Editing an antibody Fv against a bacterial cold-shock protein

The target was a cold-shock protein from Pseudomonadota, one of a family that binds single-stranded nucleic acids. Its site was a patch of exposed aromatic side chains on the strands, bordered by loops and a short helix bearing lysine and arginine.

Target sequence: MFAGIEPEPVIEEEPVDQQPQSDKPVGANNGVVKWFSTDKGYGFIQDDDGSEVFVHFRSIVGEGRRILREGQNVTFDVVTSDKGPQADNVRGA

Starting Fv: VH: EVQLQQSGAELVKPGASVKLSCKASGYTFTDSQMHWVKQRPGQGLEWIGLIFVEYGATYYNEKFKTRATLTVDKSSSTAYMQLSSLTSEDSAVYYCARERFSSGNFYFDVWGTGTTVTVSS VL: QIVLTQSPALMAASPGEKVTITCSVSSSVSGSFLHWYQQKSETSPKPWIYGTSNLASGVPIRFSGSGSGTSYSLTISSLEAEDAATYYCQQTGYFPLTFGGGTKLEIK

Modelled complex:
Amino acid sequence: MFAGIEPEPVIEEEPVDQQPQSDKPVGANNGVVKWFSTDKGYGFIQDDDGSEVFVHFRSIVGEGRRILREGQNVTFDVVTSDKGPQADNVRGA
Amino acid sequence: EVQLQQSGAELVKPGASVKLSCKASGYTFTDSQMHWVKQRPGQGLEWIGLIFVEYGATYYNEKFKTRATLTVDKSSSTAYMQLSSLTSEDSAVYYCARERFSSGNFYFDVWGTGTTVTVSS
Amino acid sequence: QIVLTQSPALMAASPGEKVTITCSVSSSVSGSFLHWYQQKSETSPKPWIYGTSNLASGVPIRFSGSGSGTSYSLTISSLEAEDAATYYCQQTGYFPLTFGGGTKLEIK
């Protein structure tokens, strides 16, 4: 039984950080989950452009234990930070 | 025993910066996320941000994003928060807190001892 | 951001009484992200109830938590003097993480 699918809550949508945006349109990024730890609540997405993007469970759309699975296709926004790209608005594809 | 020992009280002038420390012991420092929380006298708790100790990724409350900087020194198991451009509104107790995953839940299971910052001219 | 509104802000009750403190959440959250902390004067907050209903280590069984969606509560079945404290609810499911304003509980 997969525990990662939950009814979506009513969430006040938060835009990406005030960081400079990536050179891709918001929500146009596609990638594949490289790994995700349910115990730590974070992982990495392999972006189709070849970069690795940090993802935290709080950046996944939904309610409950928002989790990702290795090999899962996702869409997402990229927020650039001092520590590299970070994903936001992550959705299963 | 898991402990988060915070640095001593700070008395600073408006416009200055302060760098607070939070030394972790009793657990593997790189296995956690460290949060910072502000508490003004007679007021509630306000989340400042978090740092993922292993990877250095940070997330900030928008209210603090332009003035707060979270860092870690893995070799000394110490987390830091620097807060710049201080005003009287920044006079508060500042806590670090470890976030723990337990039974499907993320919560702050250990809080630091707190550092009182007083901003006065 | 998700606003947590606690009620009452301040209350007093006698030893032995049942006490209920509420936390109203502006948008639905999973109960797994709703937590309570106890803070006594001049001390750091302590984890008290996590994931709506799980007691943190060392918390007396007279404490319980319940709720779902937008409405949560902390209940003390029979108040004891040592329970005088401020209680905060928190959500950790969405950025920014937010706390309720606190409920100060005094013993009469």

All structures and binding effects described here were predicted by computation rather than measured. Binder residues are marked HC (heavy chain) or LC (light chain) and numbered sequentially along each chain, without an antibody numbering scheme.

At the start, HC CDR2 covered target W35, Y42, F44, F54 and H56. HC E99 formed a salt bridge with target R58, while LC CDR1 and CDR3 lay along the stretch from target H56 to R66. Each round edited the best design so far, called the parent.

In round 1, modeling suggested that the binder with HC Y55F retained its affinity. Without its hydroxyl, the ring still rested on target Y42 and F44 and traded W35 for F54, while HC F106 lost touch with target G41. The hydroxyl seemed dispensable, but the parent stayed as it was.

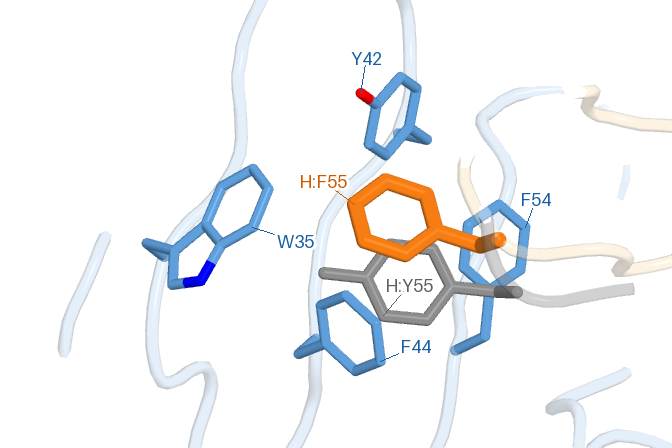
HC Y55F, with the old side chain in gray, the new one in orange and target W35, Y42, F44 and F54 in blue. Dashes in these pictures mark polar contacts in a single prediction; the description keeps to bonds found in a majority of the models.

For the HC F101R variant of round 2, binding was predicted to deteriorate sharply. The phenylalanine had lain against target D39. Arginine might have paired with that acid, but the variant could not be placed reliably, perhaps because the wider site was rich in positive charge.

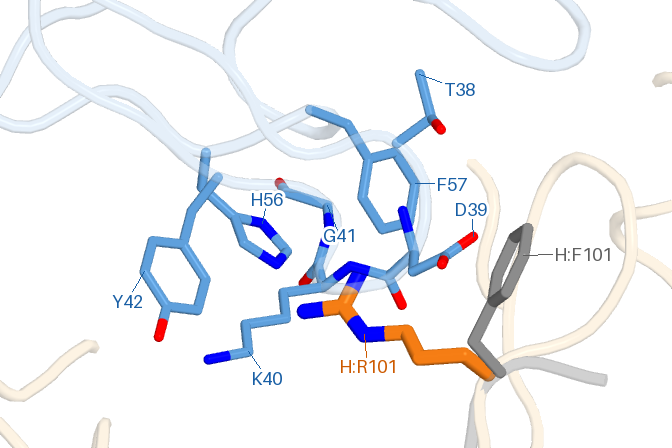
HC F101R laid onto the parent's pose, near target D39, K40 and F57.

With LC G93D in round 3, predicted affinity fell steeply. The glycine backbone had hydrogen-bonded to target R66. No dependable complex emerged for the aspartate, so the contacts left the loss unexplained.

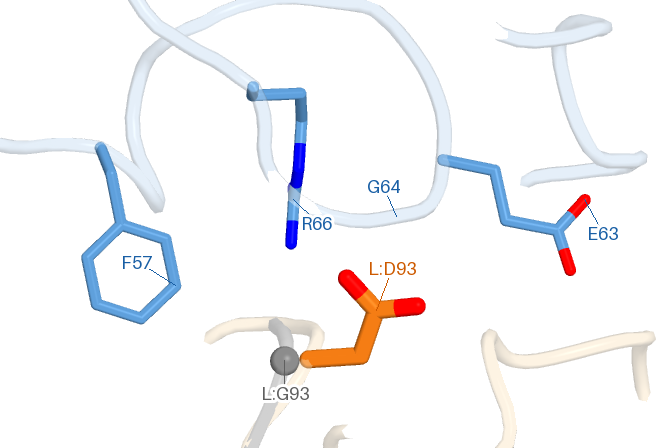
LC G93D laid onto the parent's pose, near target E63, G64 and R66.

According to the model, LC F33R in round 4 likely diminished binding greatly. The ring had covered target F57 and G64, and the variant found no convincing pose. Putting a positive charge in place of a nonpolar contact, close to target R65 and R66, was a plausible cause.

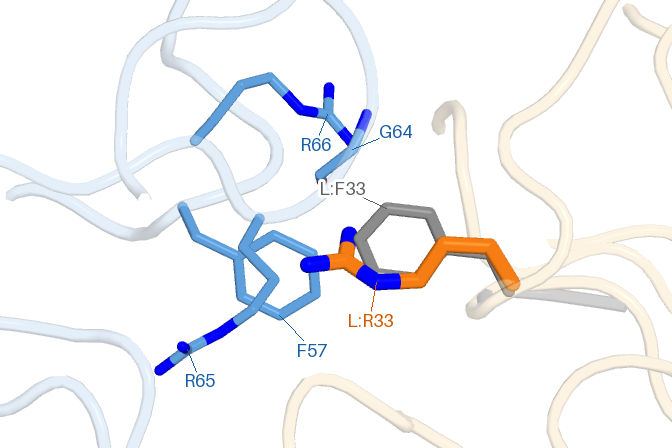
LC F33R laid onto the parent's pose, near target F57, G64, R65 and R66.

In round 5, HC Y55R rendered the modeled binder far less potent. The Fv adopted a different pose, with the arginine forming a salt bridge to target D88 and a hydrogen bond to the R58 backbone. These polar contacts apparently could not replace a ring seated among target W35, Y42 and F44.

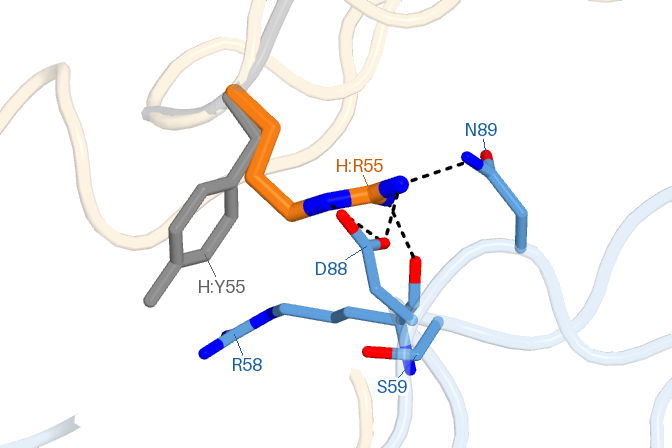
HC Y55R near target R58 and D88, with the parent laid onto the new pose.

In round 6, modeling suggested that with HC D31G + LC F33L + LC F95Y the binder lost much of its affinity. HC D31 had only grazed target K40, whereas LC F33 had met target F57 and G64, and LC F95 target H56 and R58. The variant's placement was uncertain, and no single edit could be blamed.

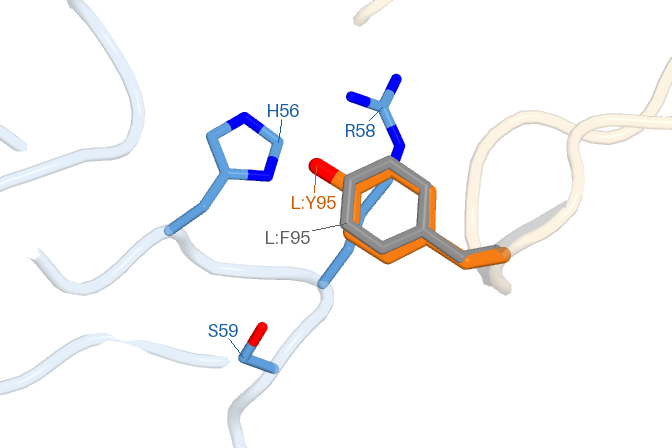
LC F95Y laid onto the parent's pose, near target H56, R58 and S59.

For LC S28E + LC F33T + LC T92I in round 7, predicted binding deteriorated severely, leaving no trustworthy pose. LC S28 had made no lasting contact, and the LC T92 backbone had bonded to target R58. This was the third poor variant lacking the LC F33 ring, which pointed to that ring, although only round 4 isolated it.

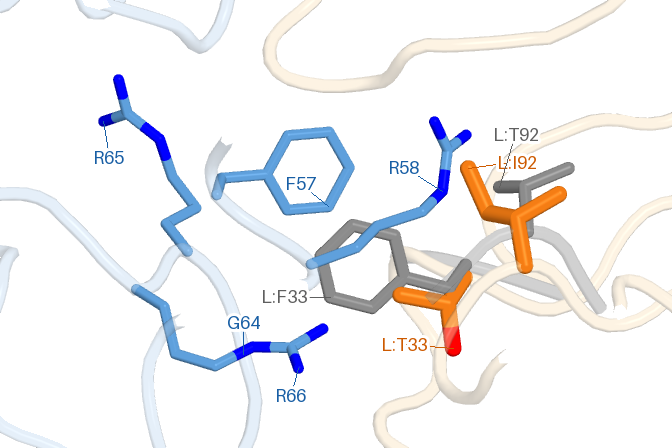
LC F33T + LC T92I laid onto the parent's pose, near target F57, R58 and G64.

With LC F95W in round 8, predicted affinity increased. Tryptophan kept the contacts with target H56 and R58 and added a hydrogen bond to S59. Its ring NH, a donor that phenylalanine lacks, probably accounted for the gain. This variant became the parent.

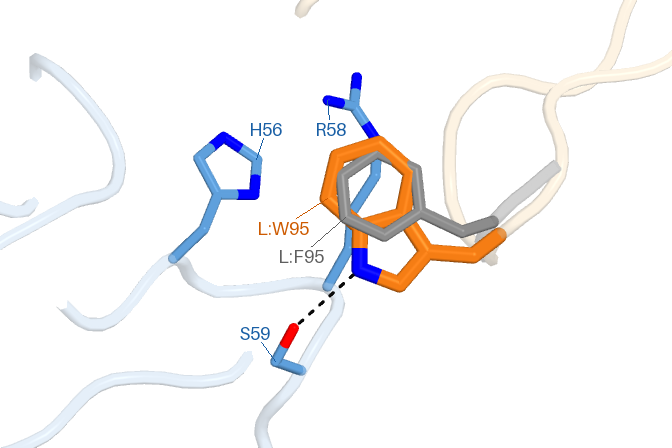
LC F95W beside target H56, R58 and S59.

According to the model, HC Q33E + HC Y55F + HC A57I in round 9 likely enhanced binding. HC E33 gave up the glutamine's hydrogen bond to the target K40 backbone, and HC F55 kept the same aromatic neighbors. The larger HC I57 reached target Q86 as well as F54, and LC Y94 regained a bond to the target G62 backbone. Fuller packing by isoleucine may have helped, but it was never tested alone. All three edits were carried forward.

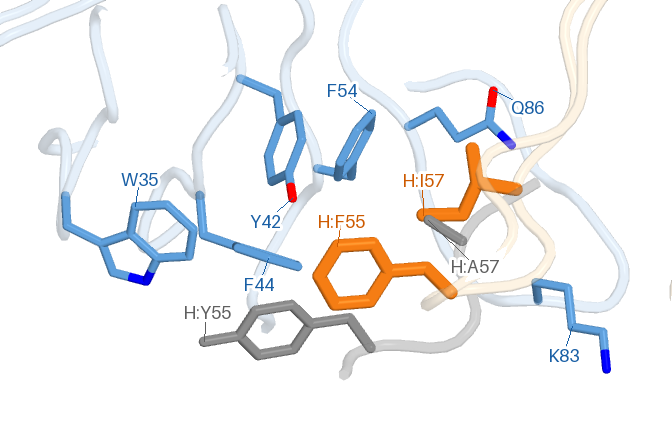
HC Y55F + HC A57I beside target Y42, F44, F54 and Q86.

In round 10, HC T58Q + HC F106K + LC W95N rendered the binder far less potent in the prediction, and the pose changed. HC F106 had rested on target K40 and F57, whereas the lysine sat near the like charges of R58 and R66. LC N95 lost the tryptophan's packing and hydrogen bond, and HC Q58 held no stable contact. Losing either ring could have contributed.

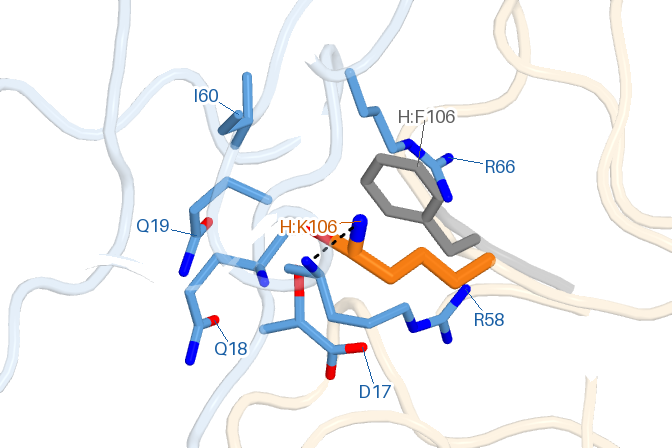
HC F106K near target R58 and R66, with the parent laid onto the new pose.

In round 11, modeling suggested that with HC E33G + HC F52N + HC F55Y the binder lost a great deal of affinity. HC F52 had spanned target Y42, F54 and H56, but asparagine reached only Y42, and HC G33 engaged nothing. HC Y55 kept its ring contacts. The pose shifted and, despite some new contacts, the salt bridge from HC E99 to target R58 broke, which may have mattered.

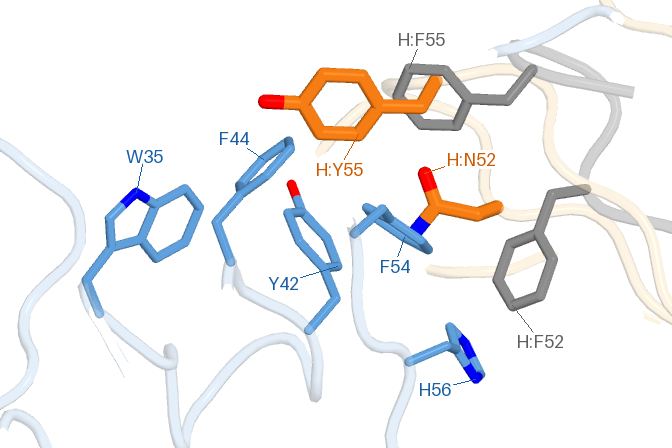
HC F55Y + HC F52N beside target Y42, F44, F54 and H56.

For the HC F52V variant of round 12, binding was predicted to improve. Valine stayed against target Y42 and F54 but released H56, which now hydrogen-bonded to HC E33. HC E54 gained a salt bridge to target K40 and a hydrogen bond to Y42. A smaller side chain that remained nonpolar seemed to let its polar neighbors reach the target. This variant became the parent.

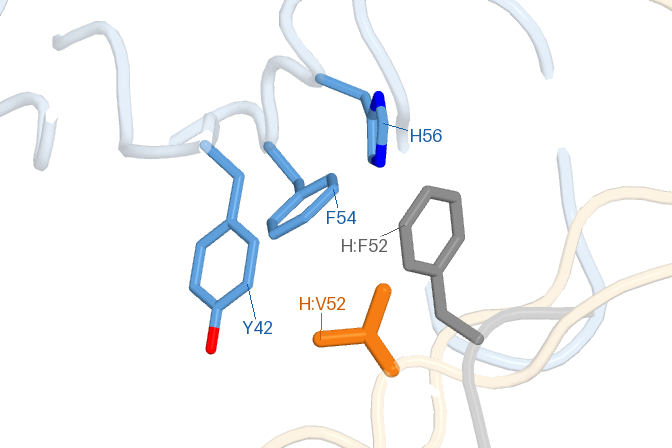
HC F52V beside target Y42, F54 and H56.

With HC L50S in round 13, predicted affinity stayed put. Leucine had only brushed target R58, so there was probably little to lose, although HC Y59 also slipped off target F54. Serine made no lasting contact and was not kept.

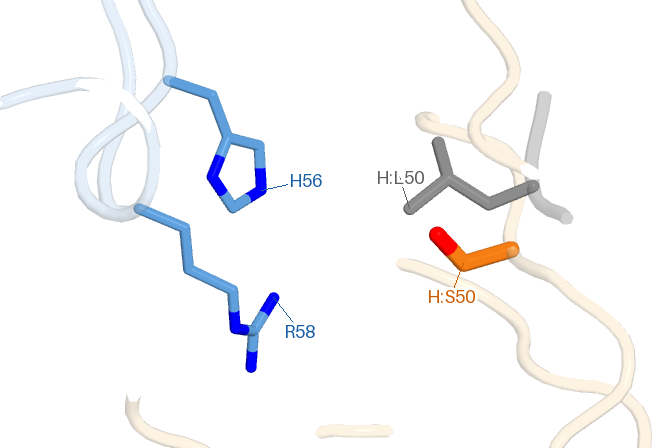
HC L50S near target H56 and R58.

According to the model, HC Y59S in round 14 likely diminished binding greatly. Tyrosine had lain across target F54 and H56, and without it no reliable pose was found. Serine was presumably too small and polar to cover those rings.

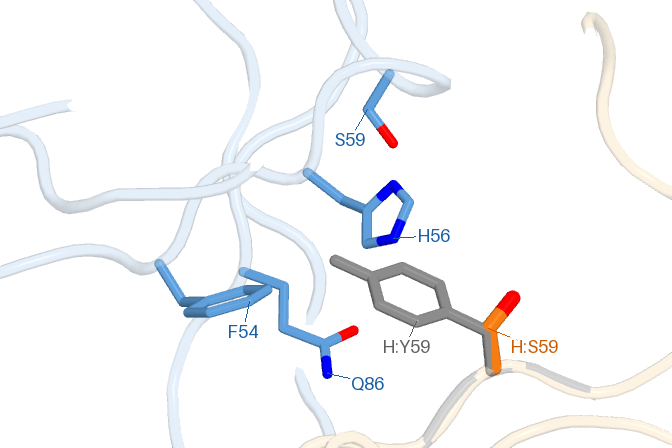
HC Y59S laid onto the parent's pose, near target F54 and H56.

In round 15, LC G93D left the modeled binder neither more nor less potent. Aspartate kept the backbone bond to target R66 and added a salt bridge to it as the pose shifted. The edit had been very costly in round 3, so the interface built since then may have absorbed it better. It was not adopted.

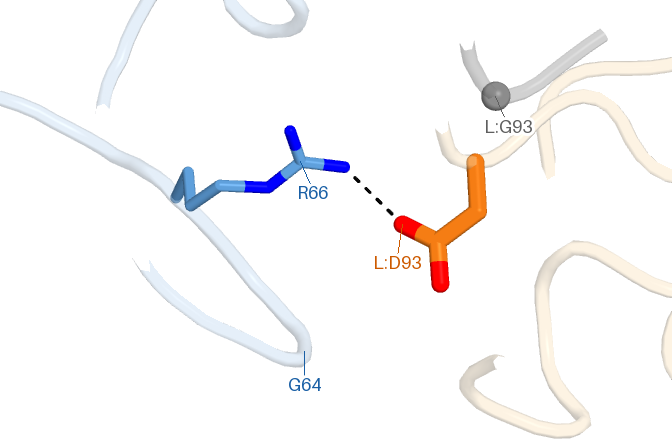
LC G93D beside target G64 and R66.

In round 16, modeling suggested that with HC F101E + HC F106H + LC N54S the binder retained its affinity. HC E101 sat against the like-charged target D39, HC H106 kept only target F57, and LC S54 lay outside the interface. New contacts, a salt bridge from HC D31 to target K40 and packing of HC E33 against target H56, may have compensated. The parent was unchanged.

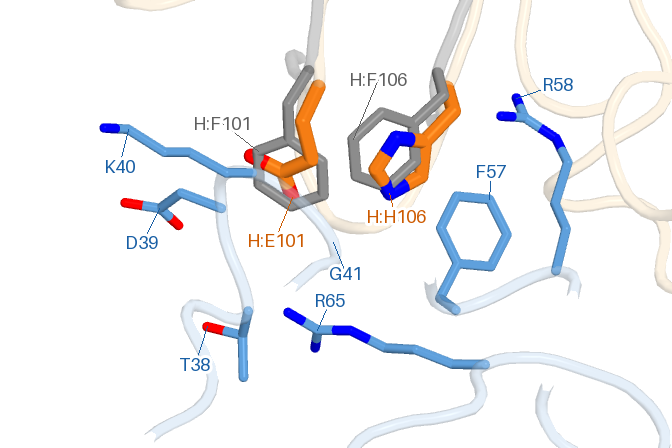
HC F106H + HC F101E beside target D39, K40, F57 and R65.

For the LC Y50H variant of round 17, predicted binding persisted about unchanged. Neither side chain at this framework position engaged the target consistently, and the edit was dropped.

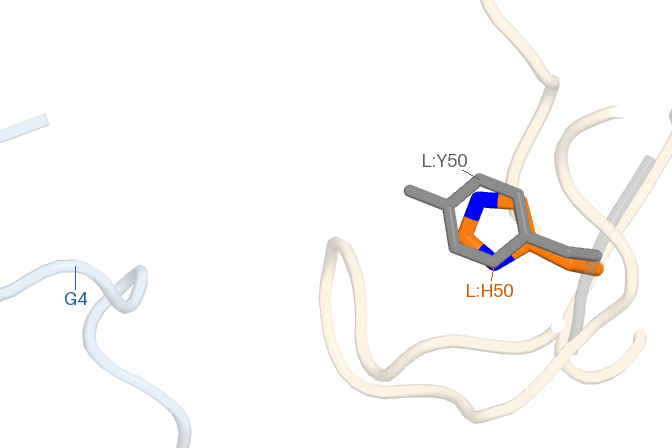
LC Y50H with target G4.

With HC G104A in round 18, expected affinity held level. Both residues only skimmed target R65, so the added methyl apparently contributed little, and the parent stood.

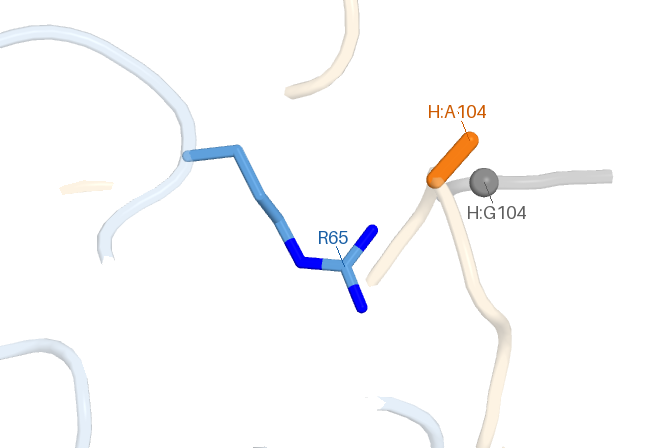
HC G104A near target R65, with the parent laid onto the new pose.

The best design came from round 12 and carried HC Q33E + HC F52V + HC Y55F + HC A57I + LC F95W. It was predicted to bind far better than the starting Fv.

Final Fv: VH: EVQLQQSGAELVKPGASVKLSCKASGYTFTDSEMHWVKQRPGQGLEWIGLIVVEFGITYYNEKFKTRATLTVDKSSSTAYMQLSSLTSEDSAVYYCARERFSSGNFYFDVWGTGTTVTVSS VL: QIVLTQSPALMAASPGEKVTITCSVSSSVSGSFLHWYQQKSETSPKPWIYGTSNLASGVPIRFSGSGSGTSYSLTISSLEAEDAATYYCQQTGYWPLTFGGGTKLEIK

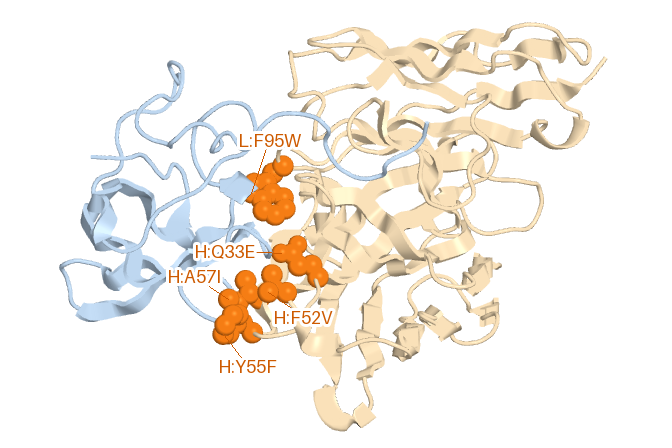
The whole final complex, with the target in pale blue, the binder in pale orange and side chains that differ from the start as orange spheres.

Overall, the predictions favored nonpolar cover for the target's aromatic patch: phenylalanine or tyrosine at HC 55, tyrosine at HC 59 and a compact valine at HC 52, with isoleucine at HC 57 supported only as part of a group. Around that core they favored acids, with HC E33 meeting target H56, HC E54 target K40 and HC E99 target R58. On the light chain they favored LC F33 against target F57, and LC W95, which combined packing with a hydrogen bond to target S59.

The predictions disfavored arginine at HC 55, HC 101 and LC 33, serine at HC 59, and most combinations that removed interface rings. HC F101 and HC F106 could be exchanged together for glutamate and histidine, though without benefit. Neither an extra salt bridge to target R66 nor edits at the fringe of the interface raised predicted affinity.